The target is the chromosome-partitioning ATPase Soj.

Target sequence: MPILVVGGIKGGSGKSTLASNLAVLRSRSGKRVLLVDADEQRSISDWAEHRESLGVSTPWTTVNLLGASVRAQLLKMSKDYDDVIVDTGGRDTTSQRSALTVAQFFLVPFQPRSLDVWTIGKVSALLNEIKSINPKLKAFSVVNRGDSQGSDNEGAADILKESEELTHLSCIIGQRKAFSNATAEGLGVIELKVKDKKAISEIELLCSILFKT

Starting binder sequence: MSSSSSSSDEEREERIEEVFDIFFDEMEAFEKEYKKLKKKGGGSSEEAEEIYHEMLELFWELLKKAVKEVREQ

Here is the predicted structure of the unmutated complex.
């Protein structure tokens, strides 16, 4: 089973929202899912605790892991799951590097308005460091919180496509109230009573690309 | 040849796992000591943070070298 890290080096890019929605989708597909909160901000843990307080069924496992021990714990726990999704947050931390030493996939979301060459360069430097010890790691970029106007999204995509270290995924996750509404309720977007079909199709497409479903 | 190569590959992977275990145990121990010192000092000085980051970079560099050496044997 692959270990997918959702991370990067810049906060506010929606990593926890992507990780939680992917976990919901994979679990609904009948997969045994381990969702790992490896971020000191505890966004996934808070989301999961809120979900539990509302009595919503949670057929996956959520754990909080930090620091250098993340590597050993992922190796030990992953044997019992079909999918492992790790939210490492938006900082170059020991937790993130430790997870990346055993991961198969690294997903780095970028917002169109906060994208800059310096940030891409720092992610590339991190990847060069990690690939020297985990050469099988595959790293991807995705536009997240894309504008409703397509020009900023395409500009960001063009910049990201020039990266040698990140393979850019052409799917775009829009800036949609459905994602924030779902997060506030301890849900994934597919679980909202009022469906946003565009939000659902976007996250489903990302999920299918990452998990080859 | 593939069976011989496969046995040799398994031995290298075991050694790499041992290298990871040693270095990550040391990194974890170092992280715990830094957190203790930070609490006792009521926060960290800029100099202490610089030393901390330099030590983490050293751990990563040594890990990279150790893994490379095992793979090249």
């Amino acid at each position: 089973m692959p270990i997918l890290v959702v991370g990067g080096i810049k906060g506010g890019s929606g990593k926890s929202t992507l990780a939680s929605n992917l976990a919901v989708l994979r679990s609904r597909s009948g997969k045994r899912v381990l969702l790992v909160d490896a971020d000191e901000q505890r966004s996934i843990s808070d989301w999961a605790e809120h979900r539990e307080s509302l009595g919503v069924s949670t057929p996956w496992t959520t754990v909080n892991l930090l620091g250098a021990s993340v590597r050993a714990q992922l190796l030990k726990m992953s044997k019992d799951y079909d999918d492992v999704i790790v939210d490492t947050g938006g900082r170059d931390t020991t937790s993130q590097r430790s997870a990346l030493t055993v991961a198969q996939f690294f997903l780095v979301p970028f917002q169109p308005r906060s994208l800059d060459v310096w940030t891409i360069g720092k992610v590339s430097a991190l990847l060069n460091e990690i690939k020297s010890i985990n050469p099988k790691l595959k790293a991807f970029s995705v536009v997240n919180r894309g504008d409703s106007q397509g020009s900023d999204n395409e500009g960001a995509a063009d910049i990201l496509k020039e990266s040698e270290e990140l393979t850019h995924l052409s799917c775009i996750i829009g800036q949609r109230k459905a994602f924030s509404n779902a997060t506030a309720e301890g849900l994934g977007v597919i679980e909202l009573k009022v469906k946003d079909k565009k939000a659902i199709s976007e996250i489903e497409l990302l999920c299918s690309i990452l998990f080859k479903t | 040849m593939s069976s011989s190569s496969s046995s040799s590959d398994e031995e290298r992977e075991e050694r790499i796992e041992e290298v990871f275990d040693i270095f990550f145990d040391e990194m974890e121990a170092f992280e715990k000591e830094y957190k203790k010192l930070k609490k006792k000092g009521g926060g960290s000085s800029e100099e202490a943070e610089e030393i901390y980051h330099e030590m983490l970079e050293l751990f990563w560099e040594l890990l990279k070298k150790a893994v490379k050496e095992v793979r090249e044997q």

All structures and outcomes here come from computation, and none has been measured experimentally.

## Mutant 1: K32E/E61Q

With K32E/E61Q, the binder is predicted to hold the target about as well as before. Binder position 32 makes no lasting contact as Lys or Glu. On helix 2, Gln61 turns a like-charge encounter with target Glu129 into a hydrogen bond. Binder Glu57 also gains a salt bridge to target Arg97, while binder Val67 loses its packing against target Ile133. These changes may cancel, and the starting design remains the running best.

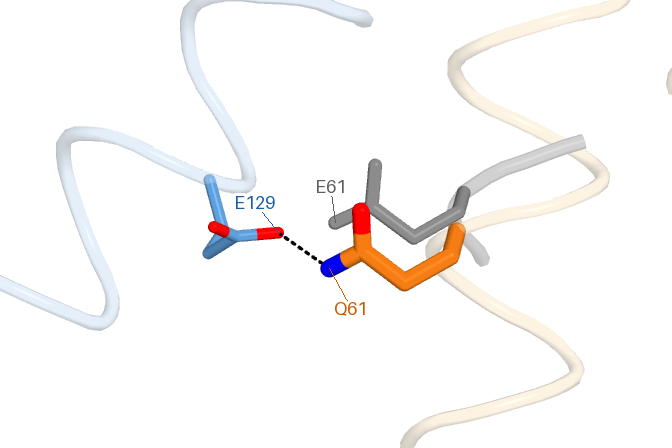
E61Q beside target Glu129, with the old side chain in gray, the new one in orange and the target's residues in blue. Only one of the repeated predictions is pictured each time, with dashes for its possible hydrogen bonds; a bond that most other predictions lack is treated as absent in the text.

## Mutant 2: E31K/R71V

The E31K/R71V variant performs far worse than the running best in the prediction. Glu31, on binder helix 1, normally packs against target Gly67 and Ala68 and hydrogen-bonds to the Ala68 backbone. The binder's Arg71, on helix 2, bonds to the backbone of target Ile133 and rests against it and Pro135. The mutant has no reliable placement, perhaps because Lys reverses one charge and Val cannot make the other bond.

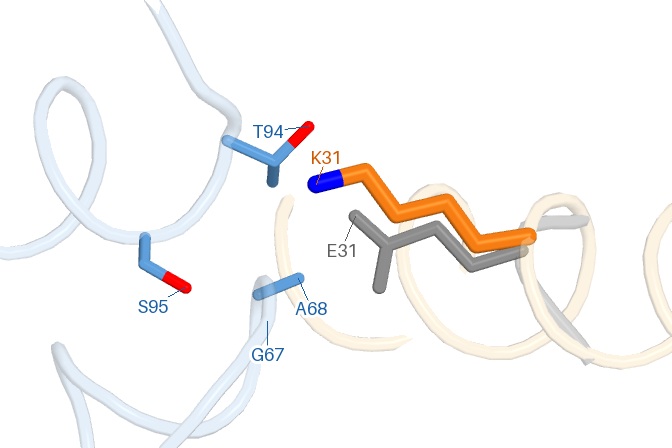
E31K laid onto the earlier design's pose, near target Gly67, Ala68, Thr94 and Ser95.

## Mutant 3: E31Y/L56T

Looking at E31Y/L56T, the predicted binding verdict is unfavorable. Tyr31 puts a bulky ring where binder Glu31 meets the target backbone, and Thr56 replaces a helix 2 leucine that only grazes target Thr94. Losing the carboxylate could matter, as could threonine's lower helix propensity, but the docking is too uncertain to tell.

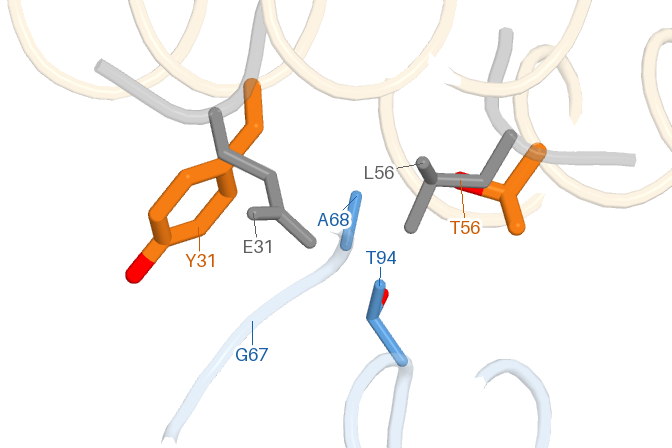
E31Y and L56T with target Gly67, Ala68 and Thr94.

## Mutant 4: D21I/E31K

The computed summary for D21I/E31K is a setback. Asp21, on binder helix 1, forms a salt bridge with the target's Arg71, which Ile cannot do. Lys31 again removes the acid beside target Ala68. No dependable complex emerges, so the cost cannot be divided between the two lost carboxylates.

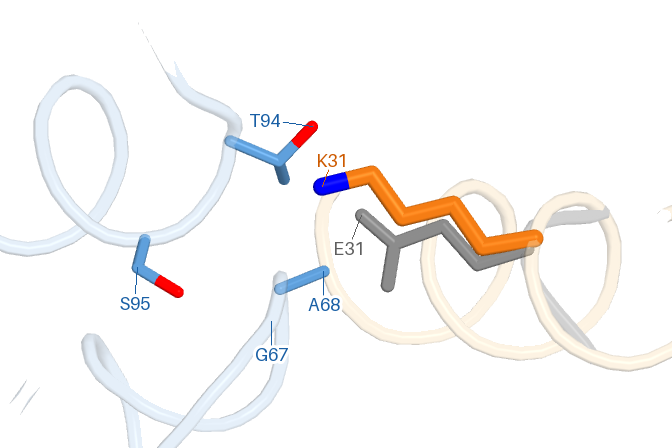
E31K superimposed on the earlier design's pose, with target Gly67, Ala68, Thr94 and Ser95.

## Mutant 5: F20Y/M27R

With F20Y/M27R, the binder is expected to bind much less avidly. On helix 1, Phe20 lies against target Arg71 and Ile133, while Met27 just brushes target Ala68. The mutant's position on the target is unresolved. The added hydroxyl may crowd the interface, or the new arginine may sit poorly by a small nonpolar residue.

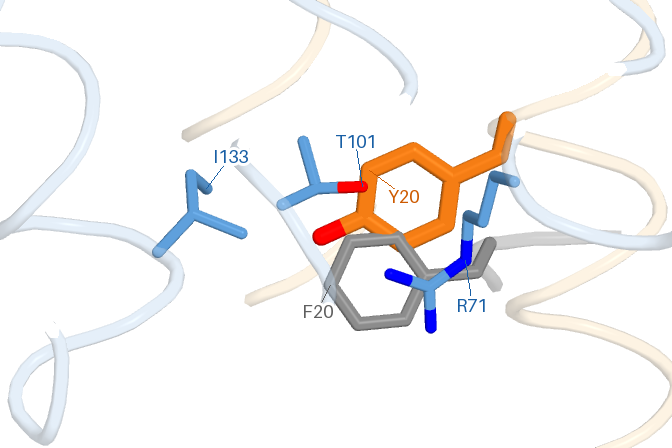
F20Y among target Arg71, Thr101 and Ile133.

## Mutant 6: E31D/R71I

Against the target, the modelled E31D/R71I variant falls far short of the running best, with no trustworthy binding mode. Asp keeps the charge of binder Glu31 but may be too short to reach the target Ala68 backbone. Ile, like Val earlier, lacks the side-chain donors that the binder's Arg71 offers the backbone of target Ile133.

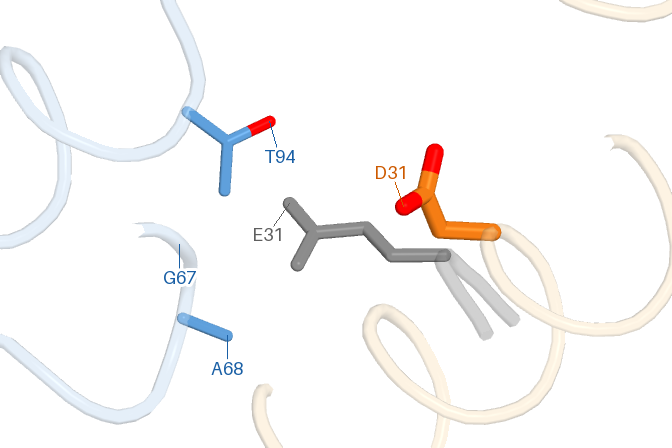
E31D near target Gly67, Ala68 and Thr94.

## Mutant 7: E61I/L63F

For E61I/L63F, the verdict on predicted binding is unfavorable. Ile61 removes the binder's negative charge near target Glu129 but offers no hydrogen bond. Phe63 enlarges a helix 2 leucine that packs against target Ile133, and the ring may fit less well. Without a credible docked structure, that remains a guess. The starting design is still the running best.

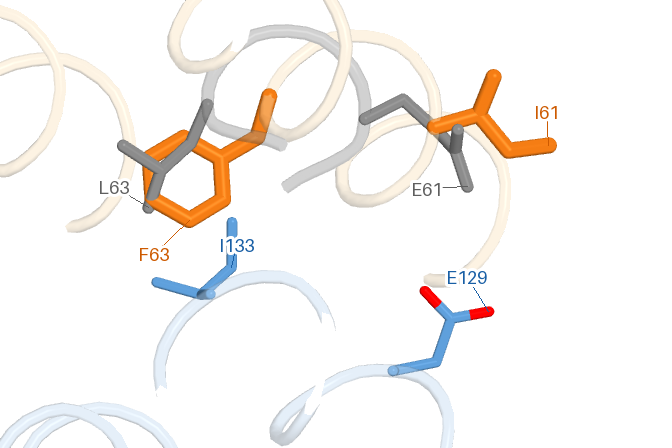
L63F and E61I with target Glu129 and Ile133.

## Mutant 8: F20Q/E26A

In summary, F20Q/E26A is a large predicted improvement. Binder Gln20 keeps the phenylalanine's packing against target Arg71 and Ile133 and adds a hydrogen bond to that arginine. Binder Trp60 also picks up packing against target Glu129. A slimmer, polar side chain plausibly suits this partly charged spot better than a ring.

Binder position 26 has no persistent target contact either way, but Ala could help by stabilizing helix 1, so the credit stays shared. Both mutations go into the new running best.

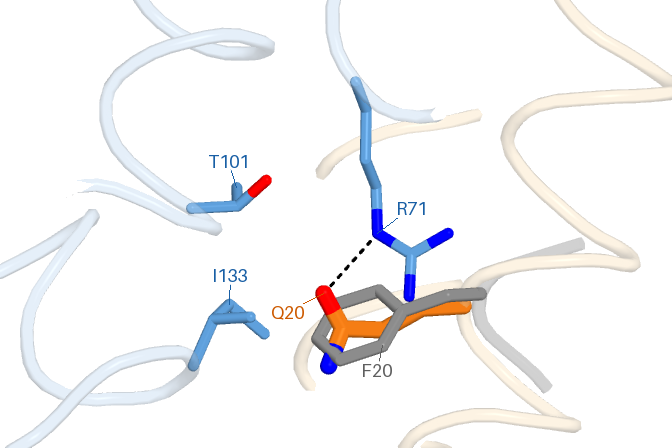
F20Q with target Arg71, Thr101 and Ile133.

## Mutant 9: L56Y/L63E

With L56Y/L63E, the binder may well bind far less avidly, going by the prediction. Tyr56 adds bulk where the binder only skims target Thr94, and Glu63 puts a charge where leucine covers target Ile133. An acid is a poor partner for that hydrocarbon side chain, though the mutant cannot be placed well enough to confirm a cause.

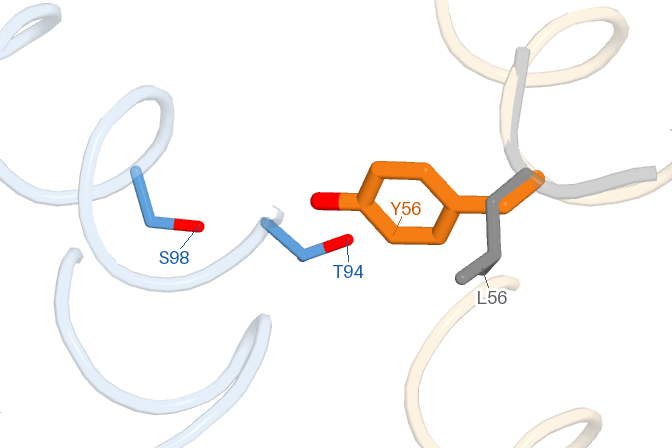
L56Y overlaid on the earlier design's pose, near target Thr94 and Ser98.

## Mutant 10: E61D/R71E

The E61D/R71E variant performs worse than the running best, as computed. Binder Asp61 escapes the repulsion from target Glu129 but finds no steady partner. In the running best, the binder's Arg71 hydrogen-bonds to the backbone of target Ser132 and Ile133 and packs against Pro135, whereas Glu71 only brushes Ser132. A carboxylate cannot donate hydrogen bonds to backbone carbonyls, which may explain the decline.

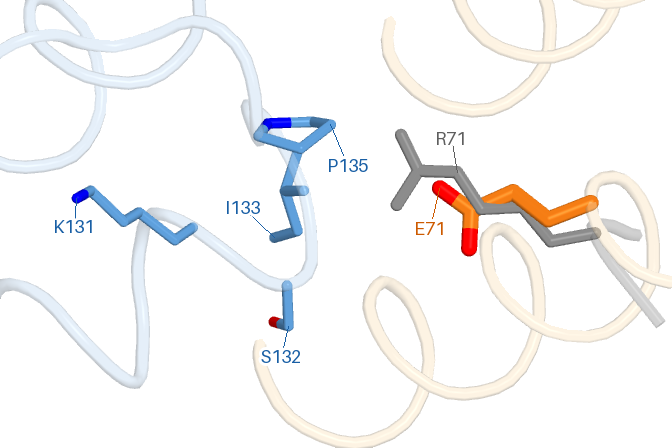
R71E beside target Lys131, Ser132, Ile133 and Pro135.

## Mutant 11: W60D/L63Y

Looking at W60D/L63Y, the modelled binding verdict is strongly unfavorable. Binder Trp60 packs against target Arg97, Thr101, Glu129, Ile130 and Ile133, and hydrogen-bonds to Glu129. Asp would leave much of that surface uncovered and bring an acid close to another acid. Tyr63 also replaces the leucine on target Ile133. No convincing complex is found, and the missing tryptophan is a likely contributor.

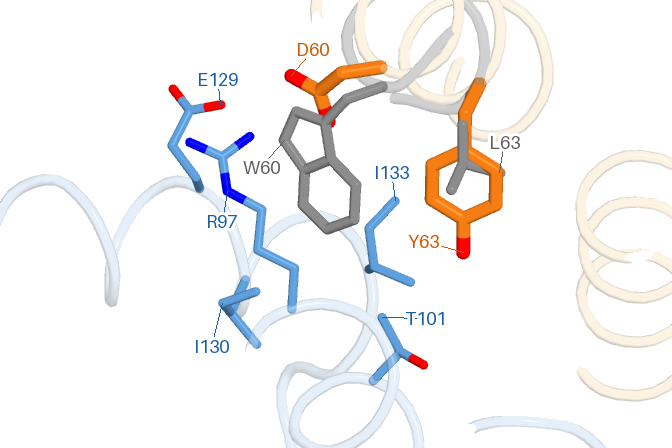
W60D and L63Y laid onto the earlier design's pose, with target Arg97, Thr101, Glu129, Ile130 and Ile133.

## Mutant 12: Q20V/E61R

Q20V/E61R comes out as a predicted setback. Binder Val20 still packs against target Arg71 and Ile133 but lacks the glutamine's hydrogen bond. Binder Arg61 forms no lasting contact, although its charge complements target Glu129.

Binder Glu17 gains a salt bridge to target Arg71, while binder Glu31 and Lys64 lose packing against target Ala68 and Ile133, respectively. Valine's branched side chain is less at home in a helix, which could contribute.

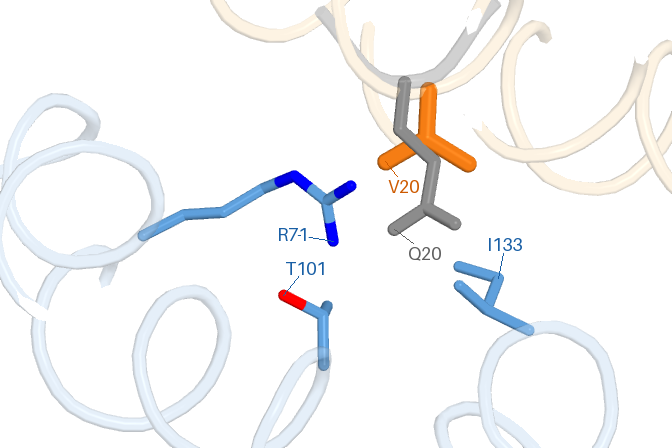
Q20V with target Arg71, Thr101 and Ile133.

## Mutant 13: E28Y/E31D

With E28Y/E31D, the binder is expected to grip the target less tightly. On helix 1, Tyr28 packs against target Ser69 just as Glu did. Binder Asp31, however, loses both the packing on target Gly67 and Ala68 and the backbone hydrogen bond, suggesting that length matters as well as charge. The binder's Glu17 bridge to target Arg71 appears again, and its Trp60 stops packing against target Glu129.

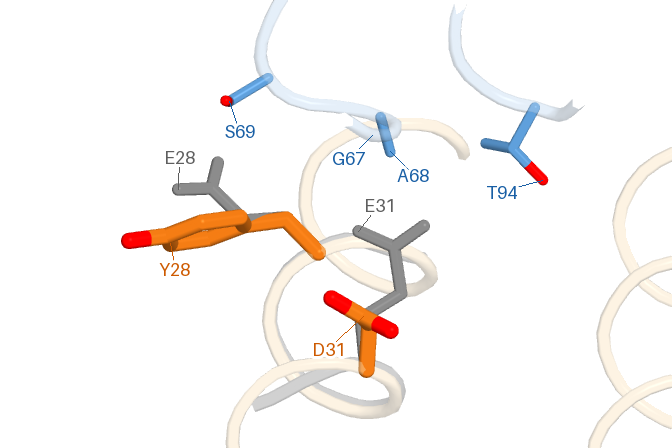
E28Y and E31D near target Gly67, Ala68, Ser69 and Thr94.

## Mutant 14: F24R/L56V

The F24R/L56V variant is predicted to perform far worse than the running best. Phe24, on binder helix 1, nestles among target Ala68, Arg71, Ser98 and Thr101. Arg would replace that flat nonpolar ring with a positive charge beside the target's own arginine. Val56 shortens a binder residue that hardly reaches the target. Position 24 is the likelier cause, though the mutant's placement is uncertain.

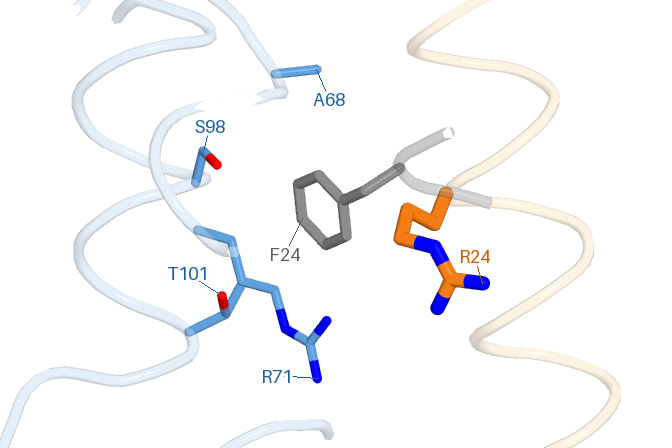
F24R among target Ala68, Arg71, Ser98 and Thr101.

## Mutant 15: Q20F/F24M

For Q20F/F24M, the computed binding verdict is very unfavorable. Binder Phe20 packs against target Arg71, Thr101 and Ile133 but gives up the hydrogen bond. Binder Met24 keeps target Ala68, Arg71 and Ser98 but no longer reaches Thr101.

Binder Glu17 gains the bridge to target Arg71 while Asp21 loses it, and binder Glu28 and Glu31 come away from target Ser69 and Gly67, respectively. Helix 1 seems to sit less well with its ring at 20 instead of 24.

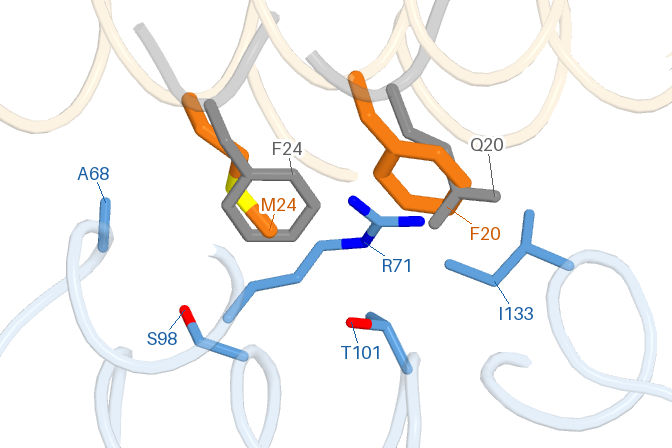
F24M and Q20F with target Ala68, Arg71, Ser98, Thr101 and Ile133.

## Mutant 16: Q20A/E28A

The predicted summary for Q20A/E28A is an improvement. Binder Ala20 only grazes target Arg71 and Ile133, so the glutamine's hydrogen bond is evidently dispensable. Binder Ala28 packs against target Ala68 as well as Ser69. Binder Ile16 now meets target Ile133, and binder Glu17 bridges to target Arg71, although that bridge also appears in poorer mutants.

In exchange, binder Trp60 and Lys64 lose packing against target Thr101 and Ile133, respectively, and the binder's Arg71 loses its bond to the Ile133 backbone. Small, helix-favoring side chains may let helix 1 settle more comfortably, but neither alanine is tested alone. Both are carried forward.

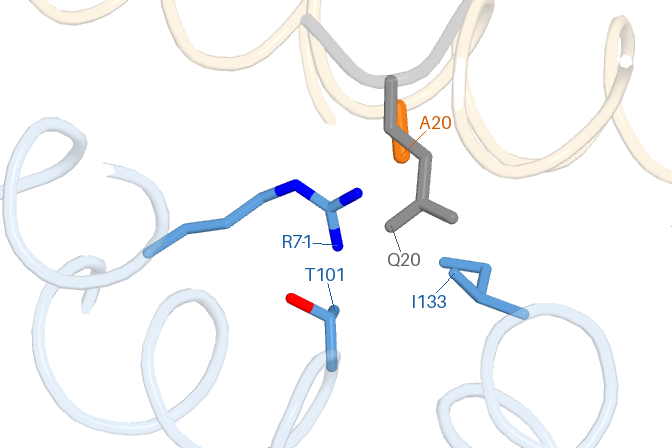
Q20A with target Arg71, Thr101 and Ile133.

## What the predictions favor

The overall best is mutant 16, which differs from the start by F20A/E26A/E28A. It is predicted to bind far better than the starting design, with a confidently modelled interface.

Final binder sequence: MSSSSSSSDEEREERIEEVADIFFDAMAAFEKEYKKLKKKGGGSSEEAEEIYHEMLELFWELLKKAVKEVREQ

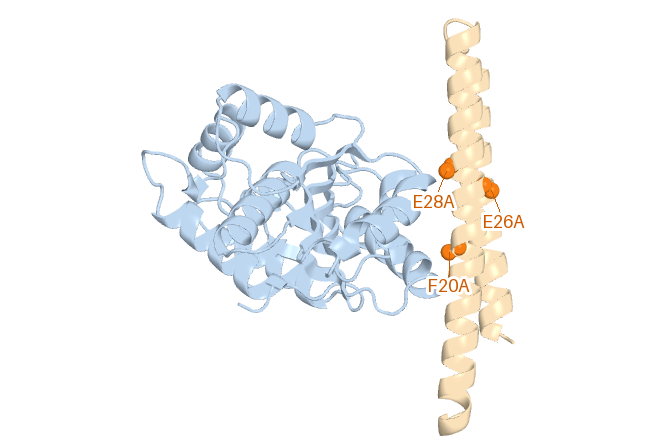
The whole final complex, with the target in pale blue, the binder in pale orange and the side chains that differ from the start as orange spheres.

On binder helix 1, the predictions favor a Phe at 24, against target Ala68, Arg71, Arg97, Ser98 and Thr101. Acids at binder positions 17 and 21 pair with target Arg71, and a full-length Glu at 31 reaches the target Ala68 backbone. Ala suits positions 20 and 28 together, and Gln at 20 also does well.

On binder helix 2, they favor Trp60 across target Arg97, Ile130 and Ile133, with its hydrogen bond to Glu129. The binder's aliphatic Leu63 and Val67, joined by Ile16 from helix 1, cover target Ile133. Binder Glu57 and Lys64 complement target Arg97 and Glu129, respectively, and the binder's Arg71 bonds to the target Ser132 backbone. Binder Glu61 still faces a like charge, but no mutant that removes it comes out ahead.

Since every mutant carries paired changes, the warnings for single positions are inferences. The predictions argue against aromatic rings at binder position 20, rings or an acid at 63, and replacing the binder's Phe24, Glu31, Leu56, Trp60 or Arg71 with the residues tried here.